Scientist: The target is the IIA component of a PTS system from Chlorobaculum: MRPHSAMLSSTMKIEALLTEKHINLNLGSSSKDEVIDTLIAMVADHDKVRDLKQLAEDVRKREREMSTGIGKNIGLPHAKTSAVTEPVLALATLSNEVDFESIDNQPVKIVFLLATPETMLAEHLKLLGRITRLAGRDDVRRKLIDAATPADVLELFKQEERDLPQI

The starting minibinder is: QVEEIVERFIEEQRELLRENGFDESRLEGQFDALASIPDNENPYALYVIMFDFARIIREIIEKHRRRRQ

Colleague: All structures and binding effects here are computed predictions, not experimental findings.

Scientist: Is glycine in place of the binder's Val48, with histidine in place of Ile49, a gain or a loss for binding?

Colleague: A large predicted loss. In the parent, these third-helix residues rest against the target's Met66 and Ile70, and Leu128, respectively. The variant has no reliable docked position. Glycine removes a side chain and histidine adds polarity, so both probably undermine a hydrophobic patch.

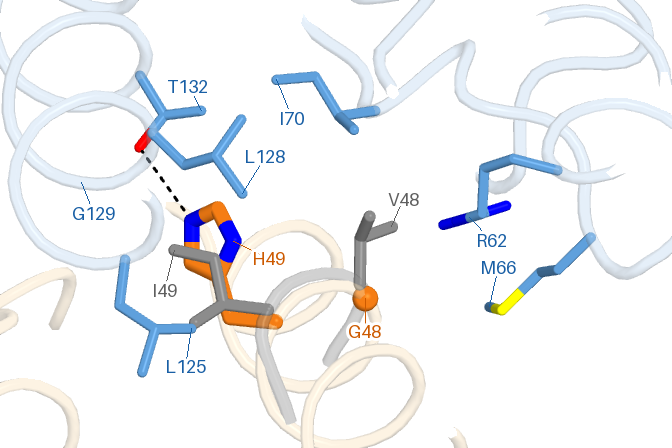
Gly48 and His49 near the target's Met66, Ile70 and Leu128, with old side chains gray, new ones orange and target residues blue. Dashes in these pictures mark polar contacts in a single prediction; a bond that most other predictions lack is treated as absent in the text.

Scientist: With glutamine in place of Gly29, glutamate in place of Asn40 and glutamine in place of Tyr44, would binding suffer?

Colleague: No, it is predicted to hold steady, and the parent stays. Position 29, in the second helix, still only grazes the target's Ala122. Loop position 40 gives up the target's Thr132 and Arg133, and third-helix position 44 leaves its Ile103 and Asp104. Those contacts seem dispensable.

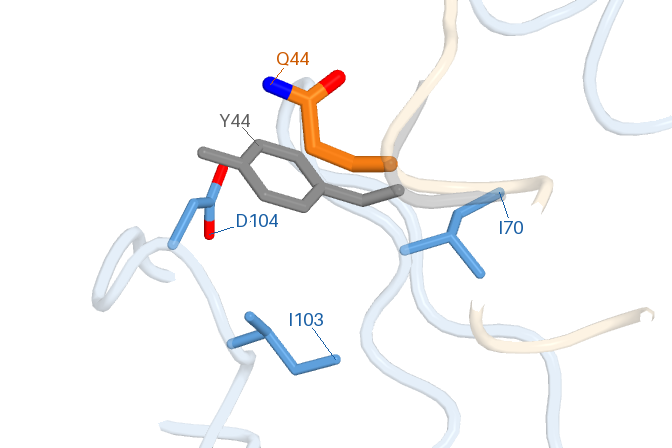
Gln44 with the target's Ile70, Ile103 and Asp104.

Scientist: What verdict would you give proline in place of Gly29, glutamate in place of Gln30 and glutamate in place of Ser36?

Colleague: Favourable; predicted binding goes up, and this becomes the parent. Contacts in this second helix change little: Pro29 skims the target's Ala122, Glu30 keeps its Leu121 and Ala122, and Glu36 just reaches its Lys126. Proline may stiffen the backbone, and Glu36 may attract the lysine, but neither effect is isolated.

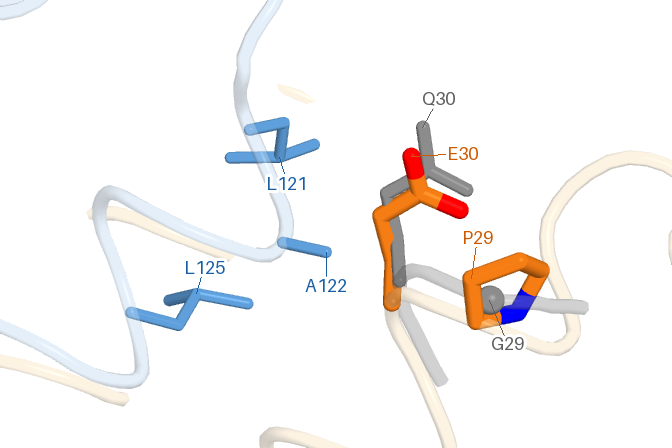
Pro29 and Glu30 beside the target's Leu121, Ala122 and Leu125.

Scientist: Is arginine in place of Glu30, with alanine in place of Glu36 and lysine in place of Ile56, a gain or a loss?

Colleague: A large loss, by prediction. Arg30 lets go of the target's Ala122, and Ala36 of its Lys126. Third-helix Lys56 keeps the target's Leu121 but leaves its Lys80, which the binder's Arg55 now approaches. Extra positive charge probably suits this lysine-bearing surface poorly.

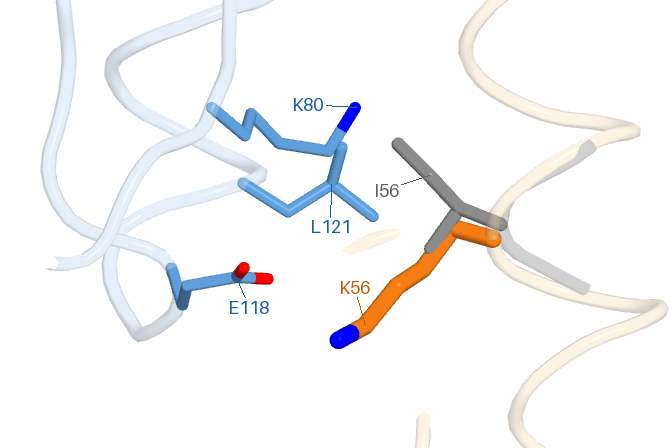
Lys56 near the target's Lys80, Glu118 and Leu121.

Scientist: Would binding suffer with tyrosine in place of Phe51 and glutamate in place of Arg55, both in the third helix?

Colleague: No, it is expected to stay level, so the parent stands. Tyr51 keeps the ring against the target's Arg62, Glu65 and Met66, adding a hydrogen bond to Glu65. Position 55 loses both a salt bridge to Glu65 and an unfavourable approach to Arg62, effects that may cancel.

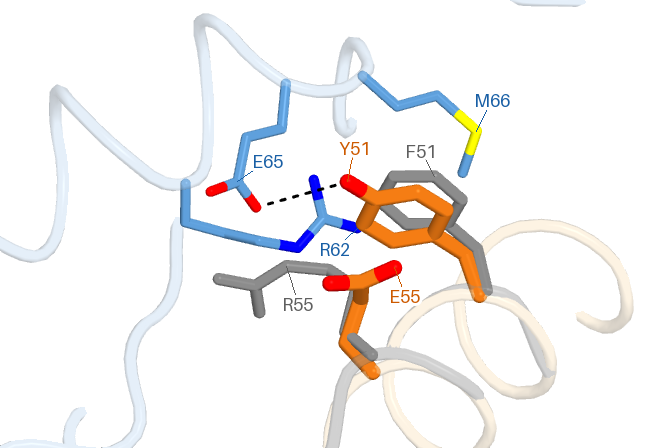
Tyr51 and Glu55 with the target's Arg62, Glu65 and Met66.

Scientist: Your verdict on serine in place of Asn42 and leucine in place of Ile49?

Colleague: Unfavourable; modelled binding goes down. In the loop, Ser42 turns a faint contact into a hydrogen bond with the backbone of the target's Ile70, while Leu49 still meets its Leu128. The contacts don't explain this loss.

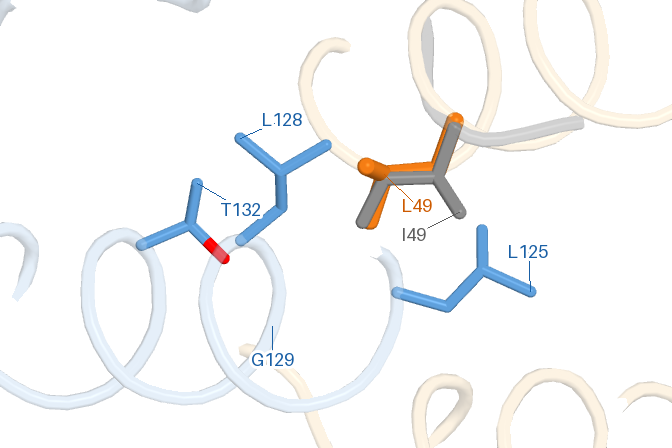
Leu49 among the target's Leu125, Leu128, Gly129 and Thr132.

Scientist: Gain or loss for valine in place of Ala33 and valine in place of Ile49?

Colleague: A predicted loss. Second-helix Val33 keeps the target's Leu125 and Lys126 but drops its Ala122, and the shorter Val49 only brushes its Leu128 and nearby residues. Valine may be too bulky at one site and too small at the other.

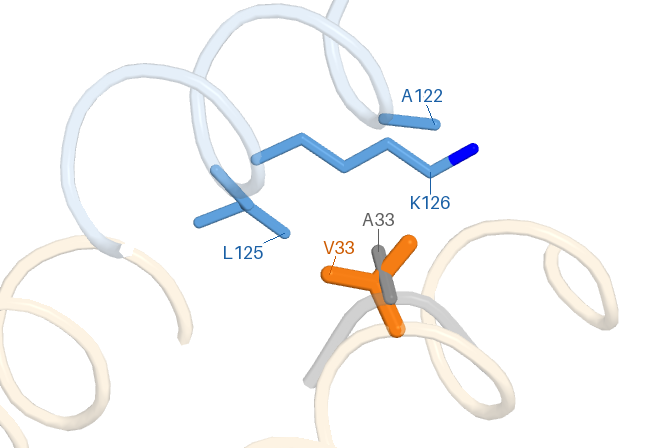
Val33 against the target's Ala122, Leu125 and Lys126.

Scientist: With proline in place of Glu30, phenylalanine in place of Tyr47 and phenylalanine in place of Asp52, would binding suffer?

Colleague: Yes, it is predicted to suffer. Pro30 keeps its neighbours, but in the third helix Phe47 leaves the target's Met66. Asp52 forms a salt bridge with the target's Arg62 and a hydrogen bond with its His78; Phe52 can make neither, and leans on His78 and Ile70 as the binder shifts. That site probably needs a charged partner.

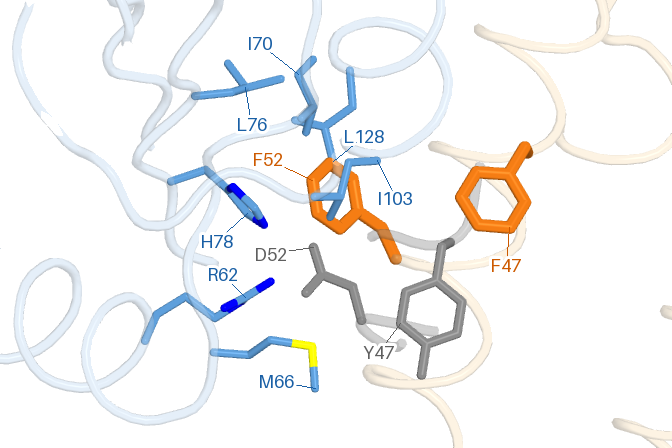
Phe52 and Phe47 with the target's Arg62, Met66, Ile70 and His78.

Scientist: How do you judge phenylalanine in place of Leu34 and serine in place of Tyr44?

Colleague: Favourably; computed binding rises, making this the parent. Second-helix Phe34 lightly touches the target's Leu125, and Ser44 keeps its Ile103 while releasing Asp104. The binder's Ile37 now meets the target's Leu125 and Gly129, and its Asp39 forms a salt bridge with Arg133. The pair may let that stretch settle closer.

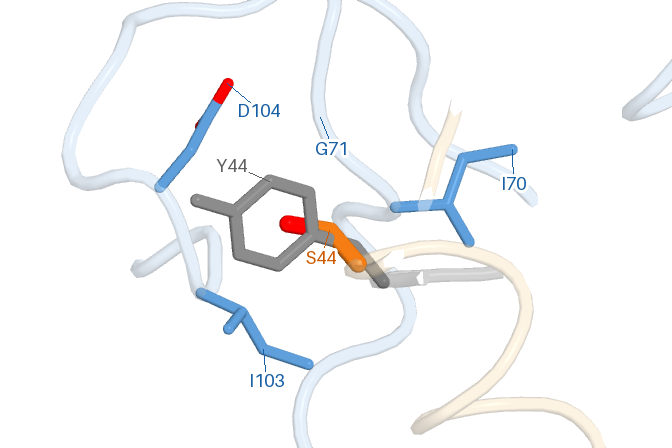
Ser44 near the target's Ile70, Ile103 and Asp104.

Scientist: Is glutamine in place of Tyr47, with leucine in place of Phe53 and arginine in place of Glu62, a gain or a loss?

Colleague: Seemingly neither; the prediction is a wash, and the parent stays. All three lie in the third helix. Gln47 keeps the target's Ile103 but not its Met66, Leu53 loosens on its Leu125, and the binder's position 62 makes no lasting contact either way. Neither ring appears essential.

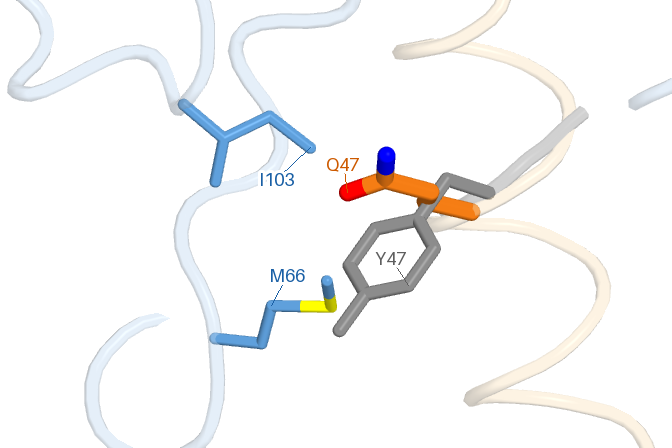
Gln47 with the target's Met66 and Ile103.

Scientist: Would binding suffer with alanine in place of Pro29, tyrosine in place of Ile37 and tyrosine in place of Phe51?

Colleague: Yes, a decline is predicted. Ala29 still grazes the target's Ala122, and Tyr51 again hydrogen-bonds to its Glu65. Second-helix Tyr37 loses the target's Leu125, and the binder's Asp39 loses its salt bridge. Since Tyr51 appeared in a neutral variant, suspicion falls more on the other two.

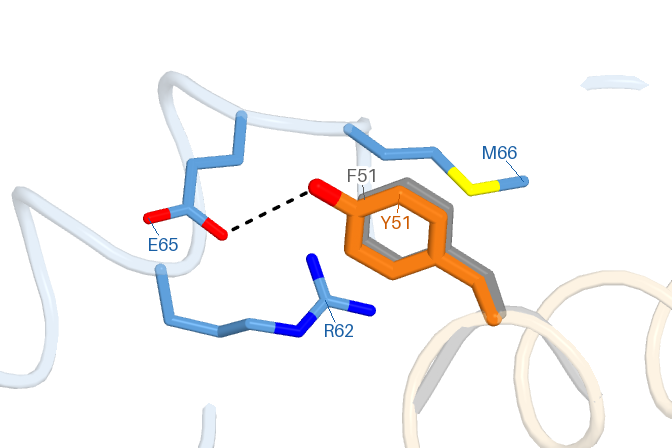
Tyr51 against the target's Arg62, Glu65 and Met66.

Scientist: What verdict for leucine in place of Asp39, arginine in place of Tyr47 and lysine in place of Phe51?

Colleague: Unfavourable; expected binding falls. Arg47 preserves the old contacts, but Leu39, in the loop, cannot pair with the target's Arg133. Lys51 retains only the target's Met66, leaving Arg62 and Glu65. Either the lost charge pair or the lost ring could be responsible.

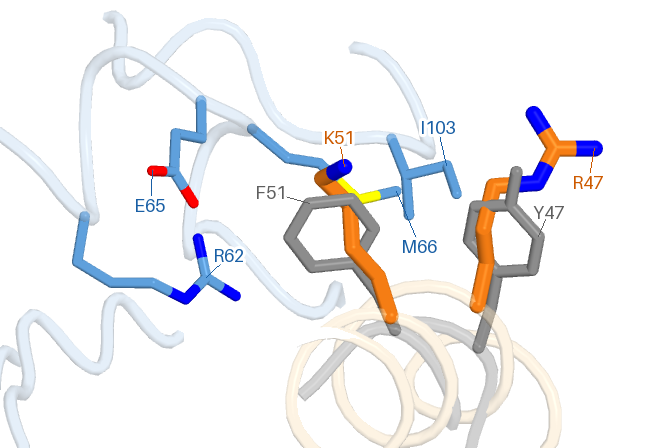
Lys51 and Arg47 with the target's Arg62, Glu65, Met66 and Ile103.

Scientist: Gain or loss for leucine in place of Asn40 and glutamine in place of Phe51?

Colleague: A modelled loss. Position 40 has no lasting contact before or after, while Gln51 holds only the target's Met66. This suggests that a broad, flat ring is needed to cover the stems of the target's Arg62 and Glu65 too.

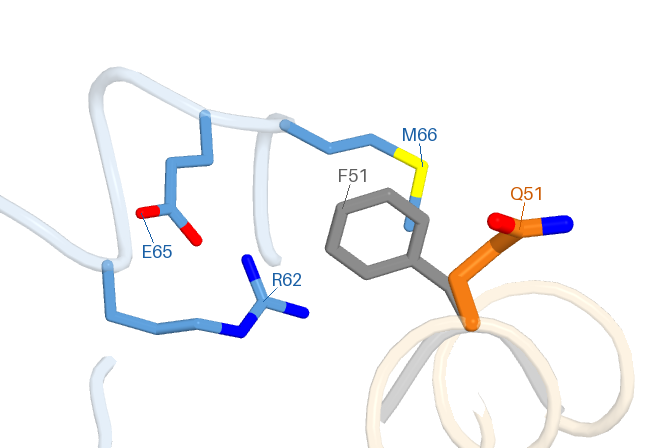
Gln51 beside the target's Arg62, Glu65 and Met66.

Scientist: With valine in place of Phe34, tryptophan in place of Ser44 and tryptophan in place of Val48, would binding suffer?

Colleague: Yes, according to the prediction. Val34 sits more firmly on the target's Leu125, and Trp44 adds its Asp104. Trp48 spreads from the target's Ile70 to Met66, Thr68 and His78, and hydrogen-bonds to the Ser67 backbone. Yet the binder's Ile37, Asp39 and Ala45 each lose a contact, so the bulk may prop the surfaces apart.

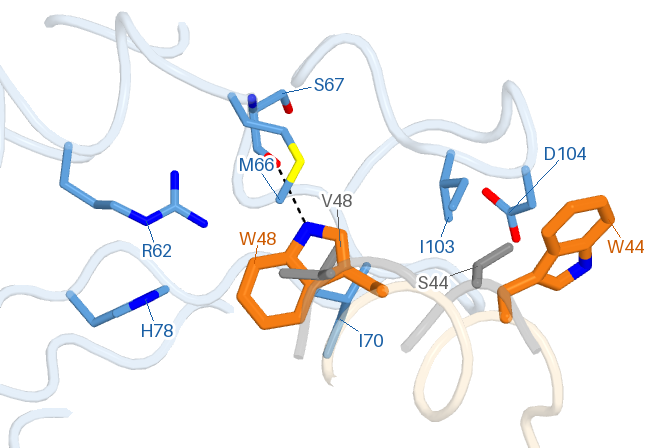
Trp48 and Trp44 among the target's Met66, Ser67, Ile70, His78 and Ile103.

Scientist: Your verdict on arginine in place of Glu28, glutamine in place of Tyr47 and aspartate in place of Arg55?

Colleague: Favourable; predicted binding improves, and all three carry into the new parent. Second-helix Arg28 has no lasting contact, and Gln47 again keeps just the target's Ile103. Asp55 forms a salt bridge with the target's Lys80 and ends the repulsion with its Arg62, though it lies near the like-charged Glu65. The binder's Asp52 also gains the target's His124 and Leu128. The new bridge may matter, since Glu55 made none in its neutral variant, but it isn't isolated.

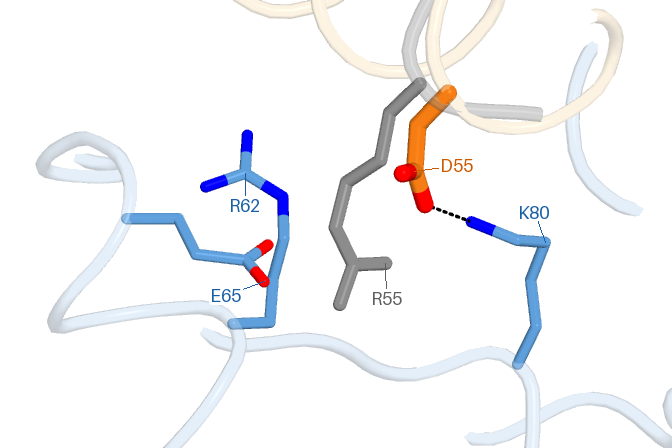
Asp55 with the target's Arg62, Glu65 and Lys80.

Scientist: Is aspartate in place of Glu30, with valine in place of Glu41 and leucine in place of Phe51, a gain or a loss?

Colleague: A large computed loss. The shorter Asp30 only skims the target's Leu121 and Ala122, and loop position 41 swaps one faint contact for another. Leu51 keeps only the target's Met66, suggesting that hydrophobicity cannot substitute for a ring. Asp55's salt bridge also disappears, as does the backbone hydrogen bond from the binder's Ala45 to the target's Ile70.

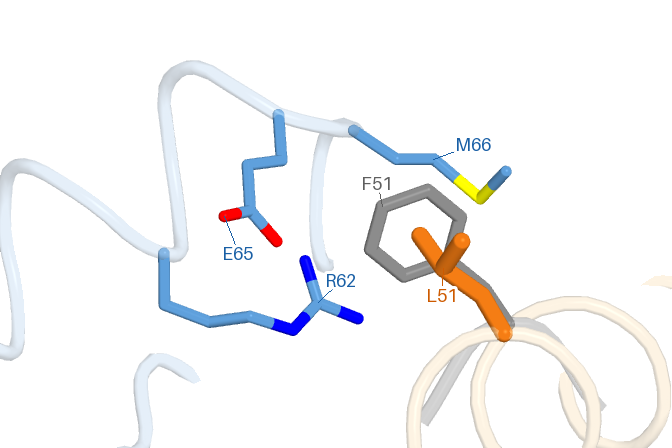
Leu51 near the target's Arg62, Glu65 and Met66.

Scientist: Would binding suffer with valine in place of Pro29, leucine in place of Val48 and asparagine in place of Ile56?

Colleague: Yes, heavily, in the prediction. Val29 still grazes the target's Ala122. Leu48 reaches beyond the target's Ile70 to Thr68, His78 and Leu128, while Asn56 hydrogen-bonds to its Lys80 but loses Leu125. Ala45's backbone bond and Asp55's bridge are again lost. Crowding at 48 and polarity at 56 are both plausible causes.

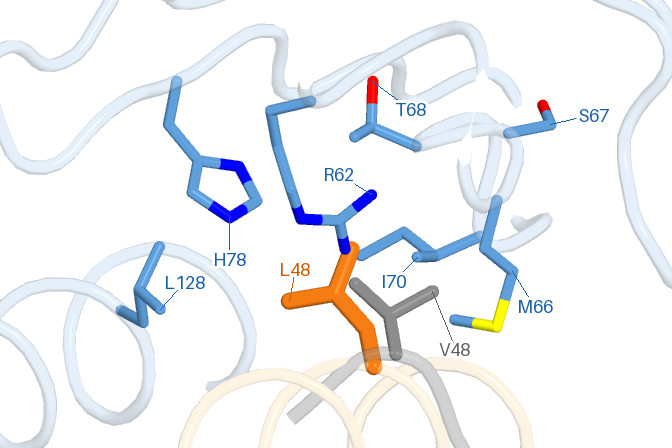
Leu48 among the target's Thr68, Ile70, His78 and Leu128.

Scientist: How do you judge tyrosine in place of Phe34, aspartate in place of Glu41 and valine in place of Ala45?

Colleague: Very unfavourably; predicted binding drops sharply. Tyr34 still brushes the target's Leu125, and Asp41 loses a faint contact with its Lys72. Third-helix Val45 stays against the target's Ile70 and Thr132 but loses the backbone hydrogen bond, perhaps because its branched side chain holds the backbones apart.

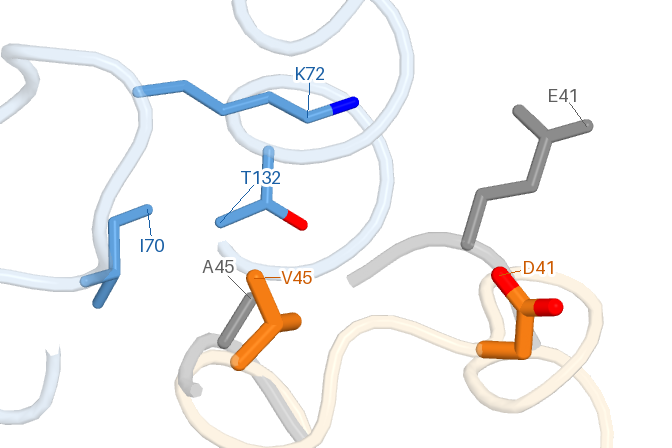
Val45 and Asp41 with the target's Ile70, Lys72 and Thr132.

Scientist: Which design comes out best overall?

Colleague: The one carrying Arg28, Pro29, Glu30, Phe34, Glu36, Ser44, Gln47 and Asp55. It is predicted to bind far better than the start, with a confidently modelled interface: QVEEIVERFIEEQRELLRENGFDESRLRPEFDAFAEIPDNENPSALQVIMFDFADIIREIIEKHRRRRQ

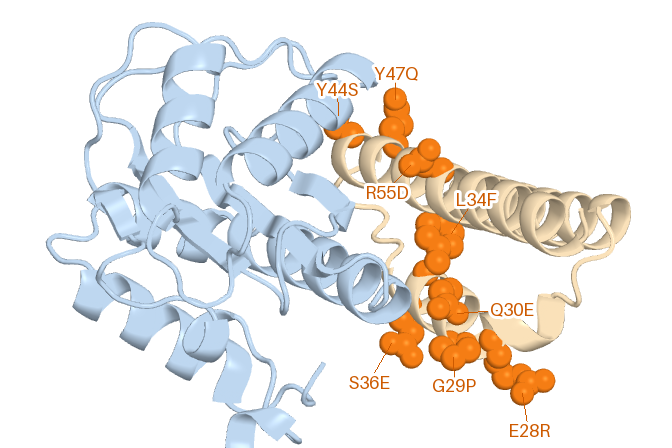
The final complex, with the target pale blue, the binder pale orange and side chains that differ from the start as orange spheres.

Scientist: So what does this target want from a binder?

Colleague: With the caution that mutations always came in groups, the predictions favour a snug hydrophobic core. The binder's Ala45 and Val48 fit against the target's Ile70, Ile49 against Leu128, and Ala33, Ile37 and Ile56 around Leu125. Position 51 wants an aromatic ring across the target's Arg62, Glu65 and Met66.

They also favour acids facing the target's basic residues: the binder's Asp52 at Arg62, His78 and His124, Asp39 at Arg133, and Asp55 at Lys80. Position 47 is more forgiving, and serine suffices at 44.

They argue against added bulk at 33, 37, 45 or 48, glycine at 48, replacing Ile49, polar side chains at 56, and losing the ring at 51 or the acid at 52. Extra contacts seem to help little when they displace the close backbone fit and the salt bridges.